The surface this binder covers is mixed. A helix near the target's C-terminal end offers small alanines and a valine among polar and acidic residues. Beside it lie a lysine, a loop with an acidic residue next to a proline, and a strand bearing isoleucines. The target is a DUF302 domain-containing protein from bacteria, and the binder is a 92-residue miniprotein of four strands and a helix.

Every structure and every effect on binding given here is a computed guess, presumably a reasonable one, from a structure prediction model; nothing was measured, and whether any design really binds is unknown.

Target sequence: MTAYLISVRGFARSYSETREERLVEPTADNGIINAPSNHSVDETVGRLTGILQAKGVTLFALVDHSGEAARVGMKMNPTKLLIFGSPKAGTPLMLAAPSSAIDLPLKILIWEDREGKVWISYNSPAYLQKRHGLPQELLQNIAVVEALAANAGQ

Starting design: MSKKKKKYWLILSIFVWGDDLFKNLSREPVEVNEVNVEELKEERIEIMKEKFKEFLEELDDDDDYILEGFIFLKDEDGNRETVYREERRKRR

Predicted starting complex, target first:
């Protein structure tokens, strides 16, 4: 009998083979997922930045919304947006669905609400799939945002 | 008052990361409520462990990688929290 070993790079075929039986939960109307953080906004940003580096994911930009508000004399609870990804993961999506480029690279918003609770928010992979008609087999490249958010808020 | 008819989902998700690769391998939502959530969570933990064994047997012995498993609890408004996490490393 031939021993069959799948390289990590070839594992996408196995993922595609299981998707047919997958149940899909509903997406909120605005397509945004909110996960709580146990840390301050700045601590959560630092945690996420470290996770991205450890997983070989490029941080393209950090947008400091509350800092920019302060620069023009306006007050806003801490709010920071991280934009990250890799061309290897994102290019297949944009080739398959060019409009998806408006929502890529992936991004995570880290923000403090009026009660002082810190949130990690991102576009749902299911929402992005529906919005752009993304092939099911390519969702594995963007669903990783859920692991990043979960680890950053721990 | 509370959201008395609010629906929830448990989402079992398994990811792999290693050399140049970070992907979702499995994603299985199930609808739950306040009565059955704990039982269904325990069942998802056992399913995760079985899937870890399956994925570890299928992955190339020459690669260095980590499997991360999560069970998320999600509501209709998009609020999601992690209610269980486990990882496994492929031994060389």
């Amino acid at each position: 009998m031939t021993a069959y070993l799948i390289s990590v790079r070839g594992f996408a075929r196995s993922y595609s083979e299981t998707r047919e039986e997958r149940l899909v939960e509903p997406t909120a109307d605005n397509g945004i997922i909110n996960a709580p953080s146990n840390h301050s906004v700045d601590e959560t940003v630092g945690r996420l930045t470290g996770i991205l580096q450890a997983k070989g994911v490029t941080l393209f930009a950090l947008v400091d919304h509350s800092g920019e508000a302060a620069r023009v004399g306006m007050k806003m609870n801490p709010t920071k947006l991280l934009i990250f990804g890799s061309p290897k993961a994102g290019t297949p999506l944009m080739l398959a669905a060019p409009s998806s480029a408006i929502d890529l690279p992936l991004k995570i918003l880290i923000w403090e609400d009026r009660e002082g609770k810190v949130w990690i928010s991102y576009n749902s992979p299911a929402y992005l799939q529906k919005r752009h008609g993304l092939p099911q087999e390519l969702l594995q490249n963007i669903a990783v945002v859920e692991a990043l958010a979960a680890n950053a808020g721990q | 008052m509370s959201k008395k008819k609010k629906k929830y989902w448990l989402i079992l998700s398994i990811f792999v990361w290693g050399d140049d690769l970070f992907k979702n391998l499995s994603r299985e939502p199930v609808e739950v409520n306040e009565v059955n959530v704990e039982e269904l969570k325990e069942e998802r933990i056992e399913i995760m462990k079985e899937k870890f064994k399956e994925f570890l047997e299928e992955l190339d012995d020459d690669d260095d990688y980590i499997l991360e498993g999560f069970i998320f609890l999600k509501d209709e408004d998009g609020n999601r929290e992690t209610v269980y996490r486990e990882e496994r490393r492929k031994r060389r």

In the starting model, binder F15 and F22 on strands 1 and 2, with F70 and F72 on strand 3, lay against the target helix running from Q140 to N151. Binder W17 packed on target K55, and binder E68 paired with the same lysine. Binder R27 and R80 formed salt bridges with target E25 and E146, while binder G78 and R80 made backbone hydrogen bonds with N34 on the target strand. Each design below was built from the best design so far and compared with it.

## Design 1

The swaps were N to L at position 24, on strand 2, and K to Q at position 74, near the end of strand 3. N24 had shared a backbone hydrogen bond with target Q140 and packed on Q140 and A143. K74 had held a salt bridge with target E25, packed on I33 and bonded to the backbone of P26.

Predicted binding was stronger, and both swaps were carried forward. L24 now packed on target L139 and Q140 and kept a backbone hydrogen bond to Q140, while Q74 merely packed on P26. Leucine is greasy where asparagine is polar, which may have suited L139. The lost salt bridge evidently did not outweigh the gain, though the two effects cannot be separated.

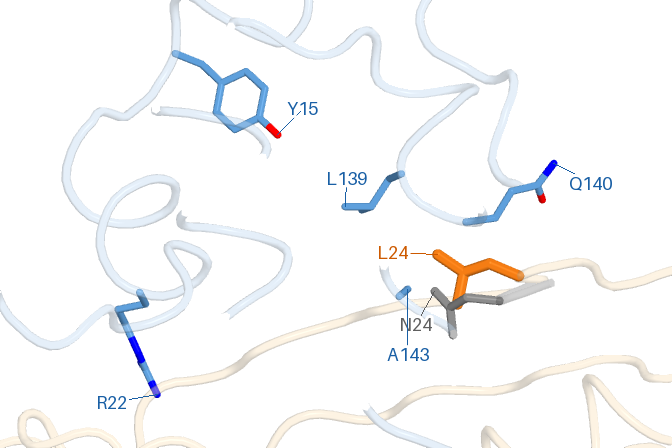
Close-up of N to L at position 24, with the old side chain in gray, the new one in orange, and target residues Y15, R22, L139, Q140 and A143 in blue. Dashes in these pictures mark polar contacts in a single prediction; the description keeps to bonds found in a majority of the models.

## Design 2

Here F became M at position 15, on strand 1, and Q became K at position 74, restoring the starting residue there. F15 had packed on target A143 and A147, and Q74 on P26.

The design fell far below the best design so far in predicted affinity, so neither swap was kept. M15 still reached A147 but no longer A143. K74 regained its salt bridge with target E25, its packing on I33 and its bond to the backbone of P26. Methionine lacks the flat aromatic ring of phenylalanine, which may have covered the alanines better. The regained salt bridge did not rescue the design.

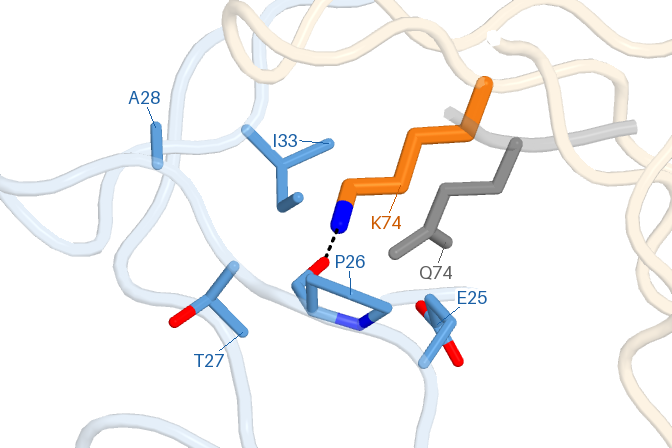
Close-up of Q to K at position 74, with target residues E25, P26, T27, A28 and I33.

## Design 3

Three swaps were combined: E to N at position 31, at the end of strand 2; E to K at position 68, on strand 3; and T to A at position 82, on strand 4. E31 had no steady contact with the target, E68 had a hydrogen bond to target N151, and T82 only grazed A150.

This combination underperformed the best design so far in silico and was dropped. K68 kept the bond to N151, while N31 and A82 made no steady contacts. Binder E68 had paired with target K55 in the starting model, so a plausible cost is the placing of a second positive charge near that lysine. The other swaps may have contributed.

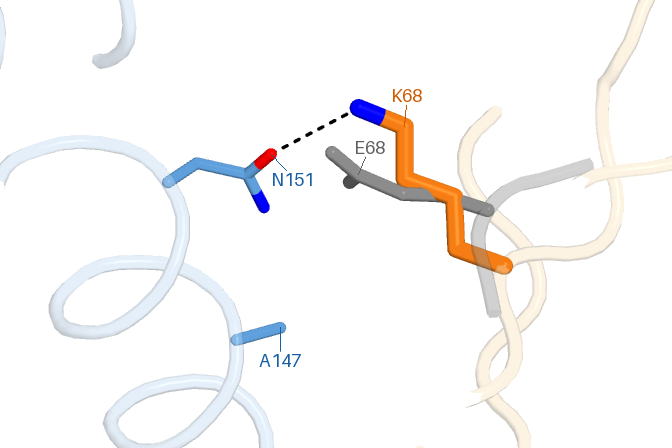
Close-up of E to K at position 68, with target residues A147 and N151.

## Design 4

The swaps were I to V at position 11, on strand 1; I to A at position 66, at the start of strand 3; and E to D at position 76, in the loop before strand 4. All three old residues sat at the fringe: I11 brushed target E25, I66 brushed K55, and E76 brushed T27 and A28.

Predicted affinity was essentially unchanged, and the swaps were not carried forward. V11 now grazed target P26, A66 touched nothing steadily, and D76 stayed lightly against T27 and A28. Trimming side chains that did little at the interface would be expected to matter little.

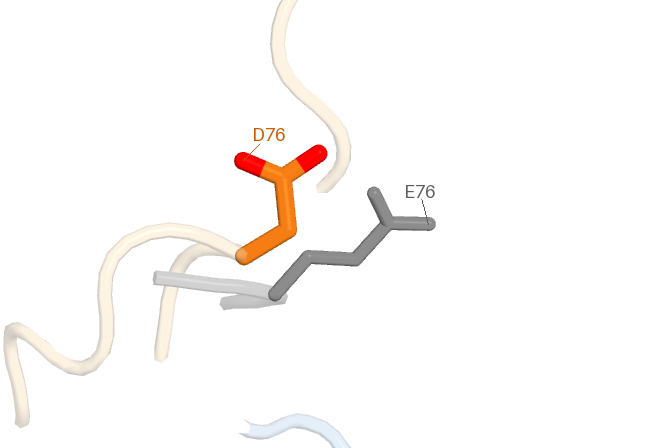
Close-up of E to D at position 76; no target residue lies close enough to be drawn.

## Design 5

W was replaced by F at position 17, on strand 1, P by I at position 29, at the far end of strand 2, and V by L at position 35, in the loop that follows. W17 had packed on target K55 and V144, and P29 on L23 and E25. V35 had no steady contact.

The trio was predicted to stabilize the complex further, and all three swaps were carried forward. F17 kept K55 and V144 and added target A147. I29 packed on R22 and E25, and L35 still touched nothing steadily. The smaller aromatic ring may have fitted better beside the small helix residues, but no swap was tested alone.

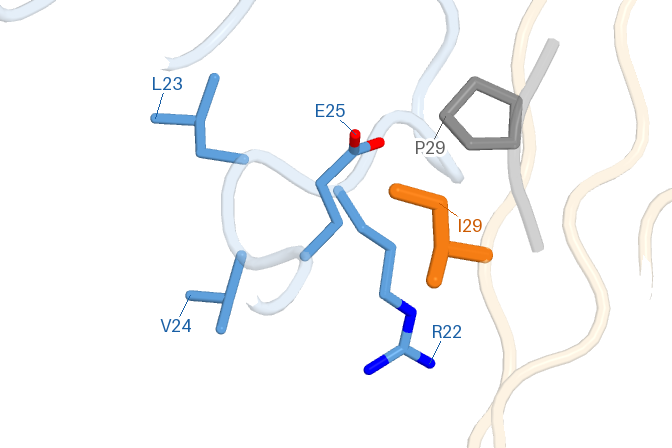
Close-up of P to I at position 29, with target residues R22, L23, V24 and E25.

## Design 6

This design carried I to E at position 66 and D to K at position 77, in the loop before strand 4. I66 had no steady contact, and D77 lay loosely near target A28, I32 and N34.

It ranked level with the best design so far, which therefore stood. E66 formed a salt bridge with target K55, as opposite charges can, and K77 stayed loosely where D77 had been. The contacts do not explain why the new salt bridge brought no predicted gain.

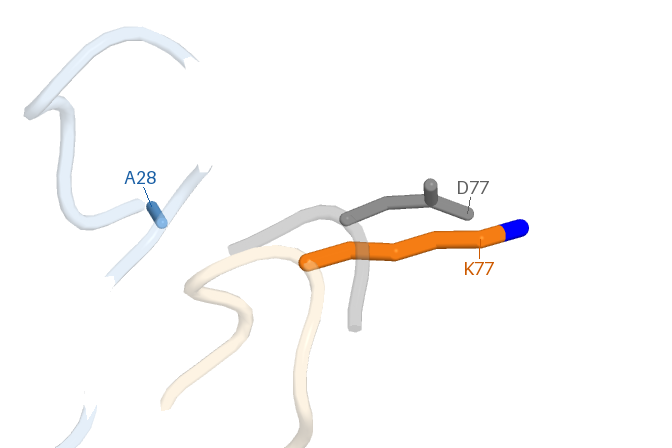
Close-up of D to K at position 77, with target residue A28.

## Design 7

The swaps were E to I at position 28, on strand 2; R to L at position 44, on the helix; and I to V at position 71, on strand 3. None of the old residues had a steady contact with the target.

Predicted binding was no different in any clear way, and nothing was carried forward. I28 lightly touched target Y4, while L44 and V71 remained without steady contacts. Positions that do not face the target would be expected to tolerate such changes.

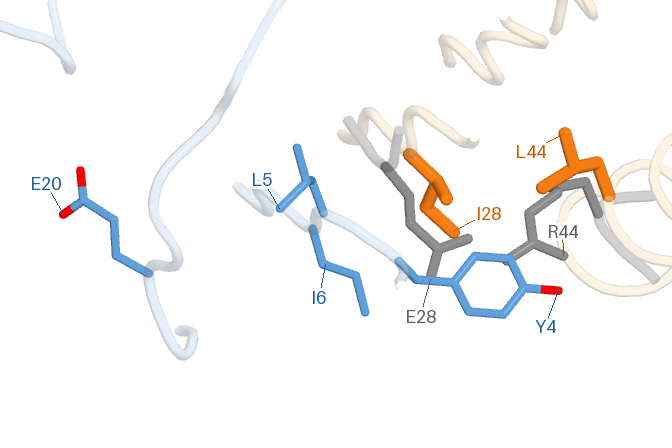
Close-up of E to I at position 28 and R to L at position 44, with target residues Y4, L5, I6 and E20.

## Design 8

D became E at position 20, in the loop between strands 1 and 2, and R became K at position 85, on strand 4. D20 had formed a salt bridge with target K88, and R85 a hydrogen bond to target N151.

The model predicted no real change in affinity, and the best design so far was retained. E20 kept the salt bridge with K88, and K85 kept the bond to N151. Both swaps preserved charge, which probably explains the even result.

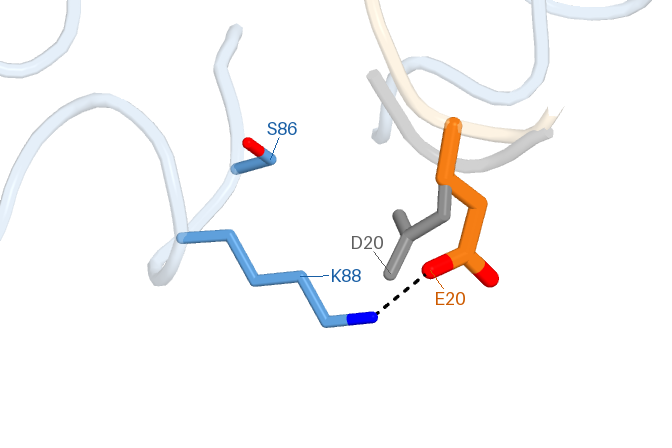
Close-up of D to E at position 20, with target residues S86 and K88.

## Design 9

The swaps were R to K at position 27, on strand 2; F to V at position 70, on strand 3; and G to F at position 78, at the start of strand 4. R27 had formed salt bridges with target E25 and E146. F70 had packed on A147, A150 and N151, and G78 had shared a backbone hydrogen bond with N34.

Together they were predicted to destabilize the complex severely, and none was kept. K27 held both salt bridges. V70 only grazed A150, whereas F78 packed on P26, T27, A28 and I33 and kept its backbone bond. Valine is smaller than phenylalanine and not aromatic, so lost cover over the target helix is a likely cause. The bulk added at position 78 could also have hurt, despite its new contacts.

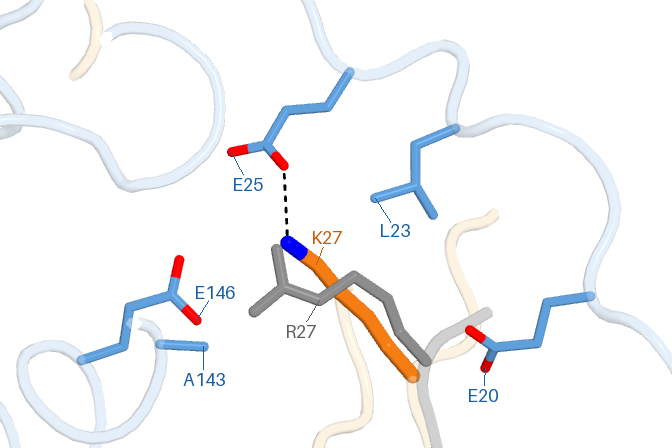
Close-up of R to K at position 27, with target residues E20, L23, E25, A143 and E146.

## Design 10

L was changed to I at position 25, on strand 2, and to H at position 59, in the loop after the helix. L25 had lightly touched target F11, A12 and Y15, and L59 had no steady contact.

The outcome was a tie in silico, so the swaps were set aside. I25 lost its light contacts, while H59 packed on target G10 and F11 and bonded to the backbone of G10. Elsewhere, binder F17 let go of target V144 and A147. These gains and losses may have offset one another.

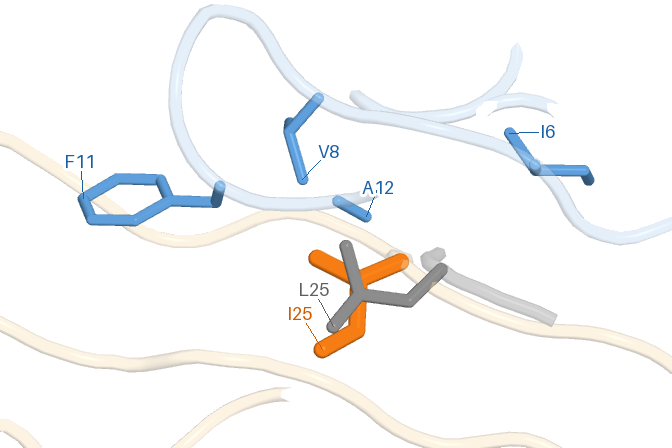
Close-up of L to I at position 25, with target residues I6, V8, F11 and A12.

## Design 11

The swaps were E to R at position 28, on strand 2, and K to R at position 51, on the helix. Neither old residue had a steady contact.

Predicted affinity stayed about where it was, and the swaps were not carried forward. R28 came close to target R19, a pairing of like charges, while R51 packed on target Y15. The unfavorable charge and the new packing may have balanced.

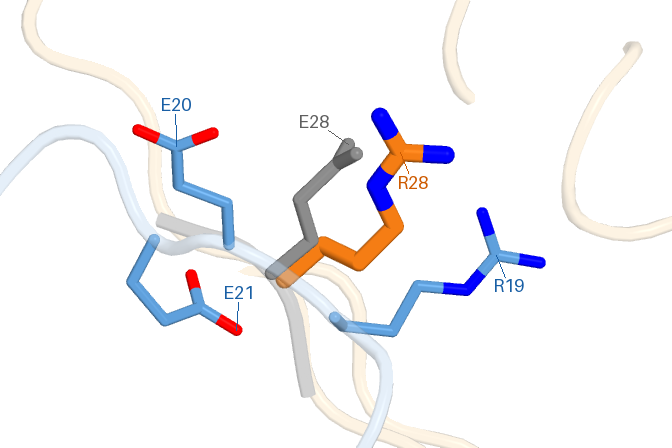
Close-up of E to R at position 28, with target residues R19, E20 and E21.

## Design 12

K was replaced by L at position 5, in the loop before strand 1, and by G at position 23, on strand 2; E was replaced by I at position 28. Only K23 had a steady contact, packing on target Q140.

The design neither outperformed nor underperformed the best design so far in silico, which stayed in place. G23 grazed Q140 and V144, L5 and I28 touched nothing steadily, and the salt bridge between binder D20 and target K88 disappeared. The K23 side chain seems to have contributed little, unless another swap compensated.

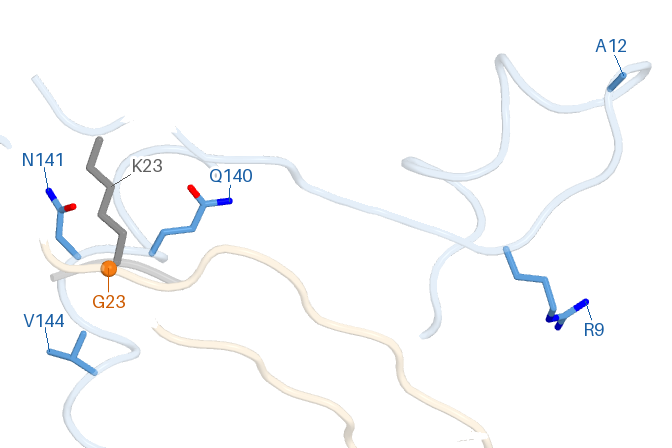
Close-up of K to G at position 23, with target residues R9, A12, Q140, N141 and V144.

## Design 13

This design joined I to E at position 47, on the helix, with I to E at position 66 and R to K at position 85. The isoleucines had no steady contacts, and R85 had its hydrogen bond to target N151.

Predicted binding was again on a par, and no swap was carried forward. E47 stayed clear of the target, E66 formed a salt bridge with K55, and K85 kept the bond to N151. Lysine could replace arginine here probably because both are long and positively charged.

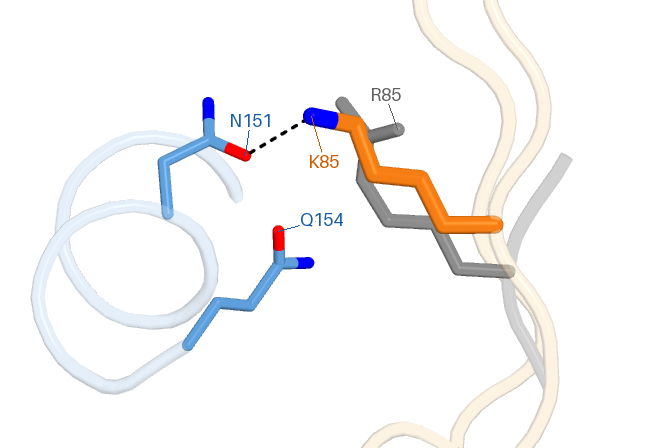
Close-up of R to K at position 85, with target residues N151 and Q154.

## Design 14

The swaps were I to W at position 29, L to W at position 59 and E to M at position 81, on strand 4. I29 had packed on target R22 and E25, and E81 on P36. L59 had no steady contact.

No meaningful shift in affinity was predicted, and the best design so far held. W29 packed on L23, V24, E25 and P26, W59 packed on F11, and M81 only grazed P36. Binder F17 lost its packing on V144 and A147, which may have cancelled what the large tryptophans added.

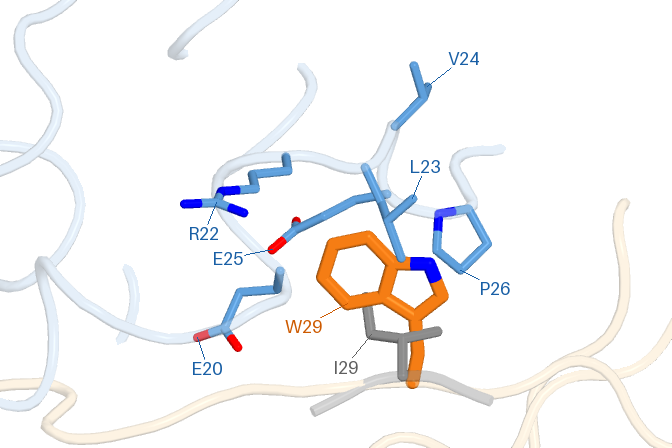
Close-up of I to W at position 29, with target residues E20, R22, L23, V24, E25 and P26.

## Design 15

F became R at position 55, on the helix, alongside R to K at position 85. F55 had packed on target F11, and R85 had bonded to N151.

The predicted strength of binding barely differed, so neither swap was adopted. R55 made no steady contact, while K85 kept the bond to N151. The stacking of F55 on F11 appears to have been dispensable in the model.

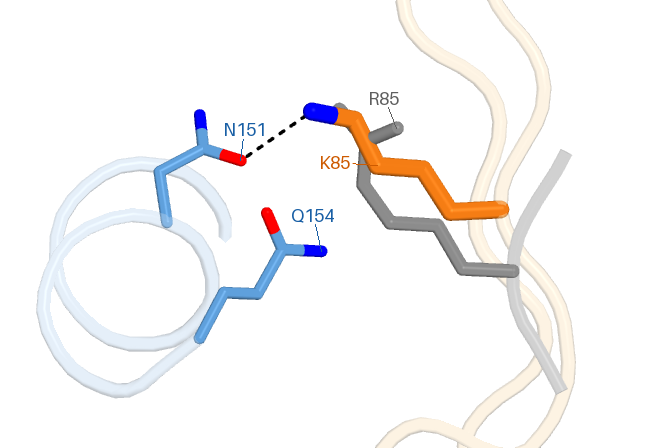
Close-up of R to K at position 85, with target residues N151 and Q154.

## The best design overall

Design 5 remained the best overall, with predicted binding far stronger than that of the starting design. It carried L24, Q74, F17, I29 and L35.

Final design: MSKKKKKYWLILSIFVFGDDLFKLLSREIVEVNELNVEELKEERIEIMKEKFKEFLEELDDDDDYILEGFIFLQDEDGNRETVYREERRKRR

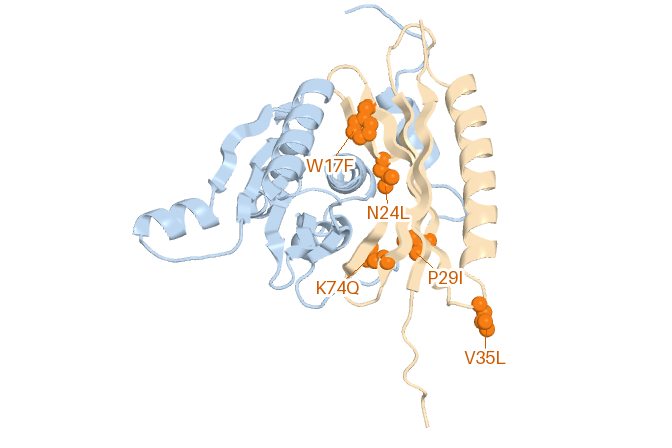
The whole final complex, target in pale blue and binder in pale orange, with the side chains that differ from the start as orange spheres.

## What this target wants from a binder

The predictions favored aromatic side chains over the target helix around A143, V144, A147 and A150. Phenylalanine served at positions 15, 17 and 70. Both designs that gave up a phenylalanine at 15 or 70 fell far behind, though each carried other swaps. Next to Q140, leucine at 24 came with a gain.

Charge had a narrower role. Glutamate at 68 suited the neighborhood of K55 and N151, and lysine there came with a loss. Basic residues at 27 and 80 matched E25 and E146, although position 80 was never varied. At 74, glutamine appeared in the stronger design both times it was compared with lysine, always alongside another swap, so a salt bridge with E25 was no guarantee of a gain. At 85, arginine and lysine were interchangeable.

Positions 25, 28, 55, 59 and 66 tolerated varied side chains, at least in the combinations tried. Position 29 accepted isoleucine or tryptophan. The predictions advise against shrinking the phenylalanines at 15 and 70 or putting positive charge at 68, and they urge caution about bulk at 78, where glycine already bonded to N34 through its backbone.